Tuning an antibody Fv against a Bacillus adhesin

The most distinctive residue at this site on the Bacillus adhesin is a loop glutamate, the first of two in a row, with asparagines flanking the pair. The binder is an antibody Fv. Every structure and outcome here is a computed prediction, and none rests on a binding measurement.

Target sequence: MTAKTKSGEINIQDHDSKYNLEASSTEGDIDITLSEKPQDAVITGQSAAGDVTIFNEENNNVTIGNGSKKISGKTAAGDVTIETR

Starting Fv: VH: QVQLQQSGPGLVKPSQTLSLTCGISGDSVSSIHIDWNWLRQSPSRGLEWLGRTTFKIKWKNDYAVSMKSRITINPDTSRNQFSLQLNSVTPEDTAVYYCARRIIKLPSPGGRKTMVWGRGTLVTVSS VL: QSVLTQPPSASGTPGQRVTISCSGSSSNIGDAAVNWYQQVPGKPPKLLIYYNSKRASGVSDRFSGSKSGTSASLAISGLQSEDEADYYCEAFDQSLDAKVFGGGTKLTVL

Modelled complex:
Amino acid sequence: MTAKTKSGEINIQDHDSKYNLEASSTEGDIDITLSEKPQDAVITGQSAAGDVTIFNEENNNVTIGNGSKKISGKTAAGDVTIETR
Amino acid sequence: QVQLQQSGPGLVKPSQTLSLTCGISGDSVSSIHIDWNWLRQSPSRGLEWLGRTTFKIKWKNDYAVSMKSRITINPDTSRNQFSLQLNSVTPEDTAVYYCARRIIKLPSPGGRKTMVWGRGTLVTVSS
Amino acid sequence: QSVLTQPPSASGTPGQRVTISCSGSSSNIGDAAVNWYQQVPGKPPKLLIYYNSKRASGVSDRFSGSKSGTSASLAISGLQSEDEADYYCEAFDQSLDAKVFGGGTKLTVL
């Protein structure tokens, strides 16, 4: 799944963590909620000016299992939040 | 200004349950983008994170794997506090216990985070 | 035992620059942000640095943090007597599913 905006917020709820997801914006916040913590994925977040939070921790990269699935959020000015339900 | 007020007994017998409470002023325990933590510190084990409770859509608790079998952290919105229960304590659980408020996400980019700690409660586990 | 390794002590004279190292692994510092805390004797810890290099509110720009690979460093420039304290690094460890701390470094200002 791919979602892209320039300035609008991207809010993805209950994404099935067994599938890839790529969300990007220039100025908007990215808020991704996974249905459950994945067993085999790389989760990444990037923001030039904002904060990145993955599973309530301040980091840019979480690798679980072999990292076969990719779940990512990228923006320049907004925040990236990737959490579980 | 946010402040944390810790309370609870300073002496607990082995095999009993350690119970501590952290009262909150200046914020709500149900504030989003905040988590409420319990930690402890002892000379032999150093600084240890025990767990946290967080509200976003629902309450979620995260516990250190080493503590999962014995620990419960409970928010109480009506009293604006959160508690720690640690079951089946031994003398190795003797420590200064801290509650702490951590900002998960700032309201806007470019700000600086803070962290607020309680003053600590010495809990001795002894016969 | 501490999962993250810090030197047990460090020292410097007023005005000097001191660094404190923190060594971890791919399951913690390699993938997670590093935080630093200052603890003055008799008081709770205080957040100094979060997200590797960002200063907490009210923290002097004499404190700086960095991370490379599985190691992190706290630097204190323009050392002052009030900097005498214990310093702890912290990171989330994905294999332990917990925040883990270093053993602490006692900084003495001579």
């Amino acid at each position: 799944m791919t979602a892209k905006t320039k300035s609008g917020e991207i809010n993805i709820q209950d994404h099935d963590s067994k599938y890839n997801l790529e969300a990007s914006s220039t100025e908007g916040d990215i808020d991704i909620t996974l249905s459950e913590k994945p067993q085999d994925a790389v989760i990444t977040g990037q923001s030039a000016a904002g904060d990145v939070t993955i599973f309530n921790e301040e980091n840019n990269n979480v690798t679980i299992g072999n990292g076969s699935k990719k779940i990512s959020g990228k923006t320049a000015a907004g925040d990236v939040t990737i959490e579980t339900r | 200004q946010v402040q944390l007020q810790q309370s609870g007994p300073g002496l607990v017998k082995p095999s009993q349950t350690l119970s501590l409470t952290c009262g909150i002023s200046g914020d709500s325990v149900s504030s989003i983008h905040i988590d409420w933590n319990w930690l402890r510190q002892s000379p032999s084990r150093g600084l240890e994170w025990l767990g946290r409770t967080t509200f976003k859509i629902k309450w979620k608790n995260d516990y250190a794997v080493s503590m999962k079998s014995r620990i419960t952290i409970n928010p109480d919105t009506s009293r604006n506090q959160f508690s720690l229960q640690l079951n089946s304590v031994t003398p190795e659980d003797t420590a200064v216990y801290y509650c702490a408020r951590r900002i998960i996400k700032l309201p806007s980019p470019g700000g600086r985070k803070t962290m607020v700690w309680g003053r600590g409660t010495l809990v001795t586990v002894s016969s | 035992q501490s999962v993250l390794t810090q030197p047990p002590s460090a020292s410097g004279t007023p005005g000097q620059r001191v660094t404190i190292s923190c060594s971890g692994s791919s399951s913690n510092i390699g993938d997670a942000a590093v935080n630093w805390y200052q603890q003055v004797p008799g008081k709770p810890p205080k957040l100094l640095i979060y997200y590797n290099s960002k200063r907490a509110s009210g923290v002097s720009d004499r404190f700086s943090g960095s991370k490379s690979g599985t190691s992190a460093s706290l630097a204190i420039s323009g050392l002052q007597s009030e900097d005498e304290a214990d310093y702890y690094c912290e990171a989330f460890d994905q294999s332990l599913d917990a925040k883990v701390f270093g053993g602490g470094t006692k900084l003495t200002v001579l």

Numbering runs sequentially along each chain, not by an antibody scheme. Binder residues are marked heavy-chain or light-chain, and unmarked residues belong to the target.

That glutamate is E57. At the start it forms salt bridges with heavy-chain R52 and light-chain K99 and rests against light-chain F92, while its neighbor E58 pairs with heavy-chain K113. Each candidate is made from the incumbent, the best design so far, and compared with it.

Heavy-chain K60E + light-chain D31N is predicted to strengthen binding and becomes the incumbent. The lysine hydrogen-bonds to T84 and R85, whereas the glutamate only grazes them, and heavy-chain K56 picks up a bond to the T84 backbone. In CDR-L1, the aspartate's hydrogen bond to N61 gives way to packing there and a backbone pairing with N60. Neither mutation can take the credit alone.

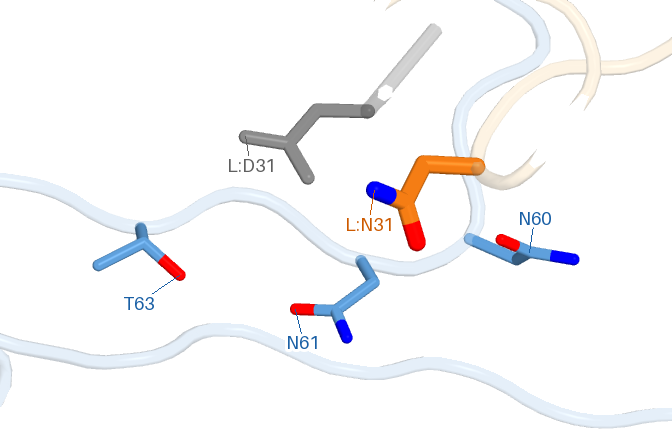
Light-chain D31N, with the old side chain gray, the new one orange and target N60, N61 and T63 blue. In every panel, a dashed line is a polar contact in that particular model; a bond that most other predictions lack is treated as absent in the text.

With light-chain Q94A, predicted binding is weaker, so the incumbent stays. This CDR-L3 glutamine hydrogen-bonds to the N61 backbone and lies against V62. Alanine keeps neither contact, presumably because it lacks both the amide and the reach.

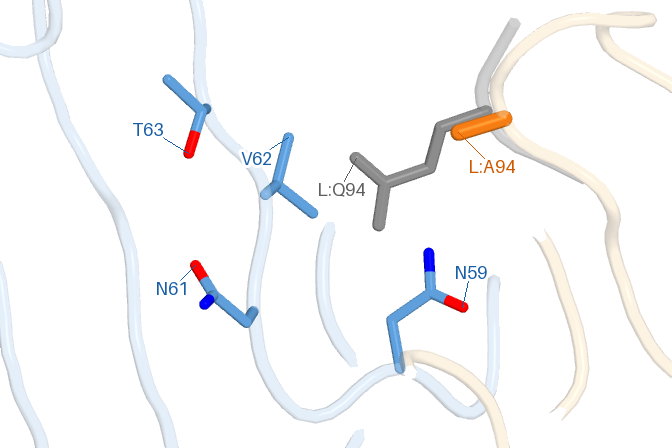
Light-chain Q94A beside target N59, N61, V62 and T63.

Light-chain A33E + Y50W gives a predicted loss and is dropped. The glutamate keeps alanine's backbone bond and packing with E58 and adds a hydrogen bond to N60. The framework tryptophan presses on D51, which tyrosine hardly reaches, although light-chain Y51 loses its packing with E58. The added contacts do not explain a loss, but another acid near E58 or extra bulk might.

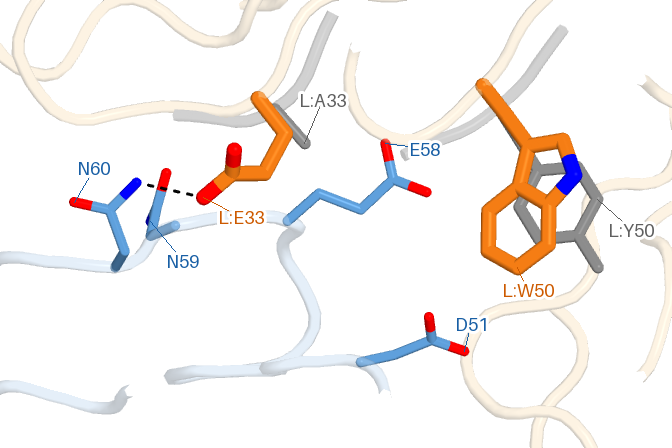
Light-chain A33E + Y50W with target D51, E58, N59 and N60.

Light-chain F92H leaves predicted binding about the same and is not adopted. Histidine sits against E57 as phenylalanine does, suggesting that either ring serves. Elsewhere, heavy-chain R102 loses its salt bridge to E57, while heavy-chain K56 gains a hydrogen bond to T84.

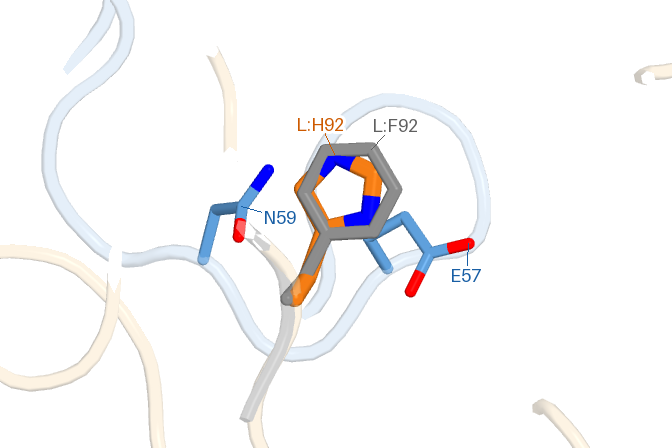
Light-chain F92H near target E57 and N59.

Light-chain Y51T is about level by the score, and the incumbent stands. The CDR-L2 tyrosine spreads across D51, V52 and E58, while threonine offers a hydrogen bond to D51 instead. Heavy-chain K113 also loses its salt bridge to E58, yet the exchange appears tolerable.

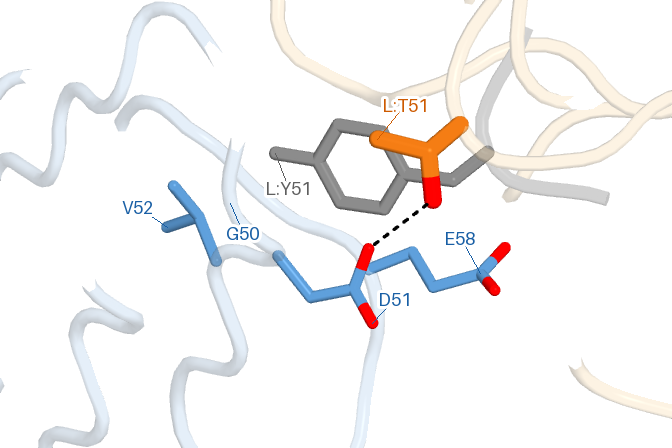
Light-chain Y51T among target G50, D51, V52 and E58.

The light-chain A33G candidate is predicted to bind more tightly and takes over. Glycine keeps the backbone hydrogen bond to E58 but gives up alanine's packing, and nearby light-chain N31 gains a hydrogen bond to N61. Removing the methyl may let CDR-L1 settle against the target loop, which would also fit the loss seen with the pair that puts glutamate here.

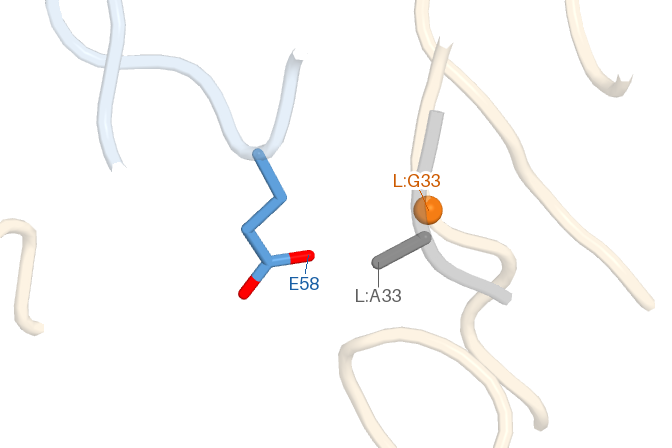
Light-chain A33G next to target E58.

Heavy-chain R102Y is predicted to weaken binding greatly and is rejected. This CDR-H3 arginine bonds to the N56 backbone and forms a salt bridge with E57. Tyrosine turns to E58 instead, hydrogen-bonding and packing there, and the bridge from light-chain K99 to E57 disappears too. A neutral ring seems a poor substitute for positive charge at E57.

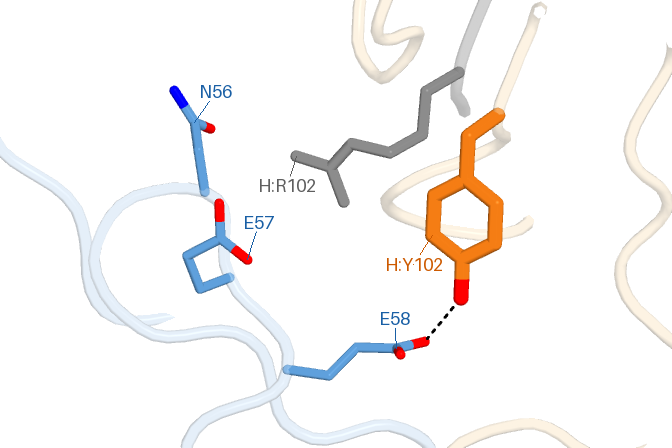
Heavy-chain R102Y with target N56, E57 and E58.

Heavy-chain R102V + K105G is far inferior by the score and is discarded. Beyond the arginine's hold on N56 and E57, it removes a lysine that pairs with target D31 and leans on T81. The complex cannot be modelled reliably, so the new contacts are unknown. Losing two positive charges against an acidic surface is a plausible cause, though their shares cannot be separated.

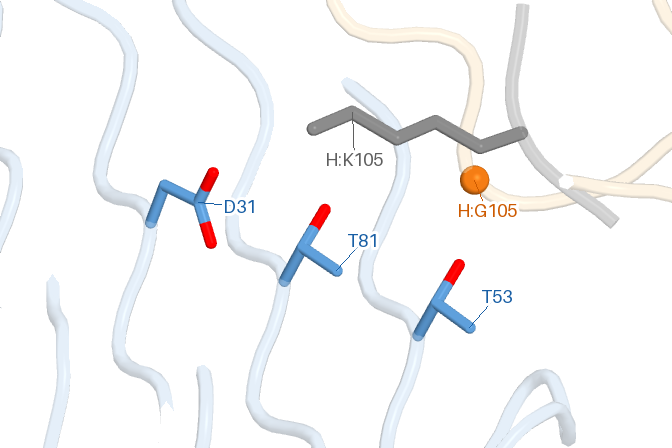
Heavy-chain K105G with target D31, T53 and T81.

Heavy-chain K56S brings a large predicted loss, leaving the incumbent in place. The CDR-H2 lysine hydrogen-bonds to T84, including its backbone, while serine makes no lasting contact and is probably too short. Farther away, light-chain N31 loses its side-chain bond to N61 and light-chain Q94 comes off V62, hinting that this lysine steadies the wider interface.

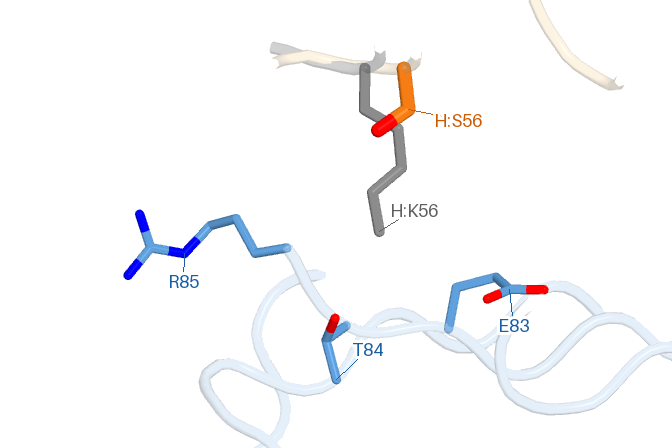
Heavy-chain K56S near target E83, T84 and R85.

For heavy-chain R52S + light-chain F92S, predicted binding is much weaker, and neither is kept. The arginine's salt bridge to E57 vanishes, with its replacement finding no stable partner, while the light-chain serine swaps ring packing for a hydrogen bond to E57. Light-chain N31 also loses its backbone pairing with N60 and N61. The missing charge is a natural suspect, but the missing ring could matter too.

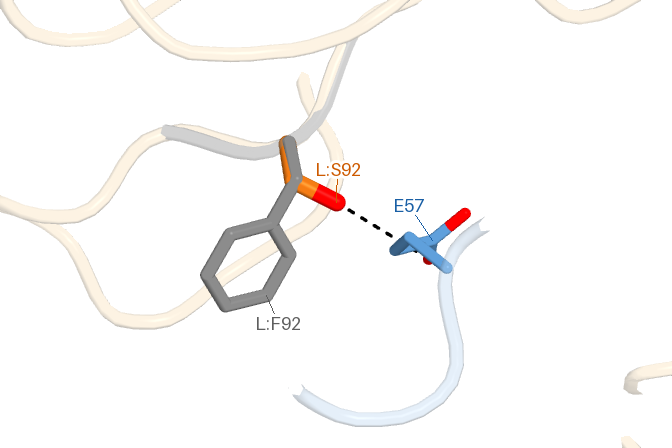
Light-chain F92S beside target E57, with the old binder laid onto the new pose.

Heavy-chain P109G yields a predicted gain and is carried forward. Neither proline nor glycine holds a steady contact with the target, but the adjacent heavy-chain S108 gains a hydrogen bond to D29, while heavy-chain I57 leaves R85. The benefit is probably indirect, with a freer backbone letting CDR-H3 present the serine.

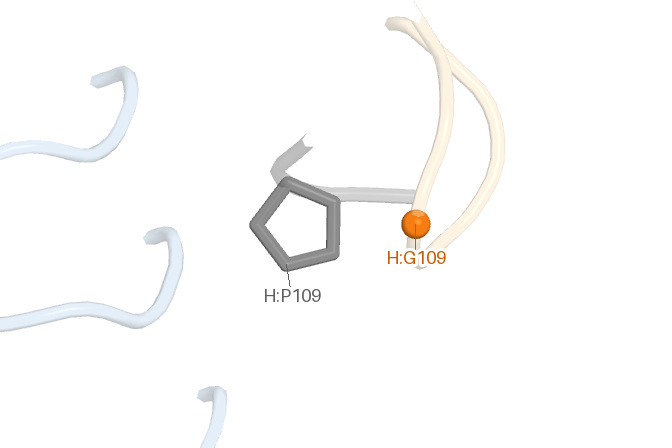
Heavy-chain P109G, with the old binder laid onto the new pose and no target residue close enough to draw.

Light-chain N31D, a reversion, makes essentially no difference to predicted binding, so asparagine stays. Aspartate preserves the backbone pairing with N60 and N61 and the packing on N61, though not the side-chain hydrogen bond. The amide thus looks dispensable. This hints that heavy-chain K60E contributes to the first gain, but the background has changed too much to be sure.

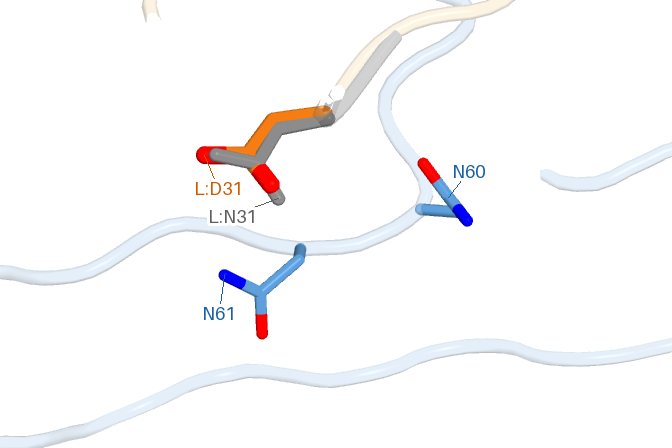
Light-chain N31D alongside target N60 and N61.

Heavy-chain R102K + light-chain Y51G is predicted to bind more weakly and is set aside. Lysine keeps the charge but pairs with E58, abandoning arginine's contacts with N56 and E57, and light-chain K99 again loses E57. Glycine gives up tyrosine's packing on V52 and E58. Arginine's branched tip may be needed to span N56 and E57, although either mutation could cause the loss.

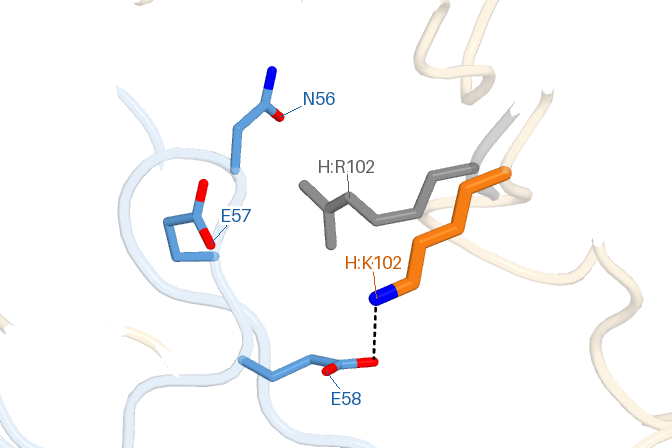
Heavy-chain R102K with target N56, E57 and E58.

Light-chain N31Q is inferior by the score and goes no further. Glutamine still touches N61 and pairs with the N60 backbone, but asparagine's backbone and side-chain hydrogen bonds to N61 are gone. Since aspartate is tolerated, the likely problem is extra length disturbing the backbone pairing.

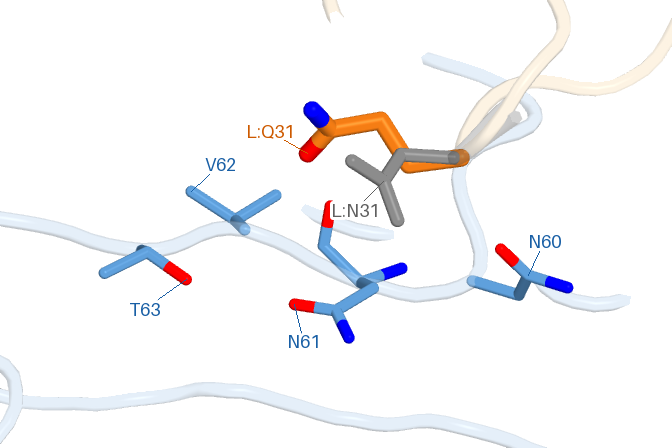
Light-chain N31Q near target N60, N61, V62 and T63.

With light-chain N35R, predicted binding is stronger, making this candidate the incumbent. Asparagine's hydrogen bond to E58 becomes a salt bridge. In addition, light-chain Y50 now packs against E58 and the light-chain Y51 backbone bonds to it. A countercharge and a snugger surround for this glutamate probably explain the gain.

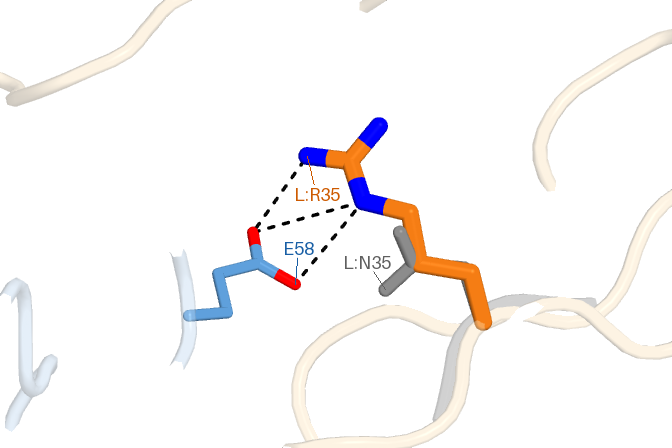
Light-chain N35R next to target E58.

Light-chain R35A + Y50F produces a large predicted loss and is rejected. Alanine cannot maintain the salt bridge to E58, and phenylalanine only brushes D51 and E58, losing tyrosine's packing on the latter. The lost charge fits the previous result, but the missing hydroxyl may share the blame.

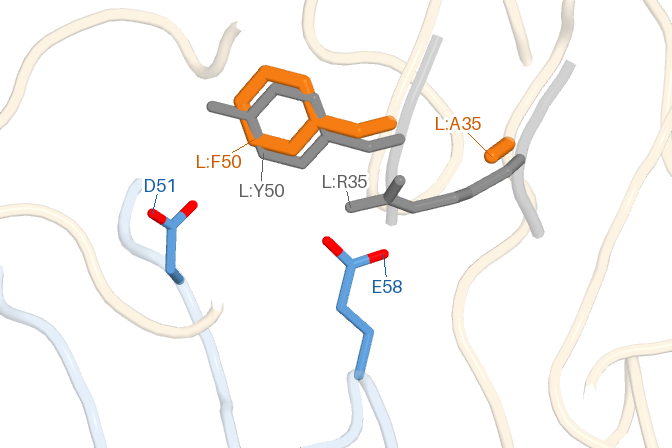
Light-chain R35A + Y50F with target D51 and E58.

The best design overall carries heavy-chain K60E + P109G and light-chain D31N + A33G + N35R. It is predicted to bind far more tightly than the start, and its interface is modelled with confidence.

Final Fv: VH: QVQLQQSGPGLVKPSQTLSLTCGISGDSVSSIHIDWNWLRQSPSRGLEWLGRTTFKIKWENDYAVSMKSRITINPDTSRNQFSLQLNSVTPEDTAVYYCARRIIKLPSGGGRKTMVWGRGTLVTVSS VL: QSVLTQPPSASGTPGQRVTISCSGSSSNIGNAGVRWYQQVPGKPPKLLIYYNSKRASGVSDRFSGSKSGTSASLAISGLQSEDEADYYCEAFDQSLDAKVFGGGTKLTVL

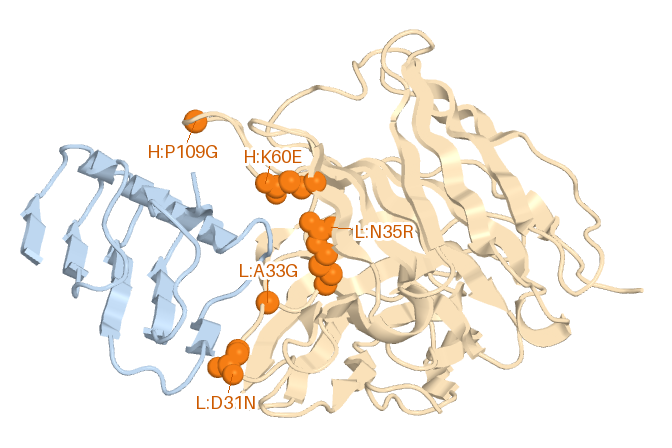
The final complex, with the target pale blue, the binder pale orange and side chains that differ from the start as orange spheres.

The predictions favor well-placed positive charge around the two glutamates. E57 takes heavy-chain R52 and R102 plus light-chain K99, with a ring at light-chain position 92. E58 takes light-chain R35 and heavy-chain K113, with light-chain Y50 and Y51 alongside, though threonine can replace the latter. Farther out, lysines suit the site: heavy-chain K56 at T84, heavy-chain K105 at target D31 and light-chain K54 at D51.

Where backbones pair, they favor small residues, namely glycine at light-chain position 33 and asparagine or aspartate at light-chain position 31. They also favor light-chain Q94 for reaching N61 and V62, and glycine at heavy-chain position 109, probably for flexibility. They argue against shortening or neutralizing the basic anchors, and against longer side chains where CDR-L1 runs along the target backbone.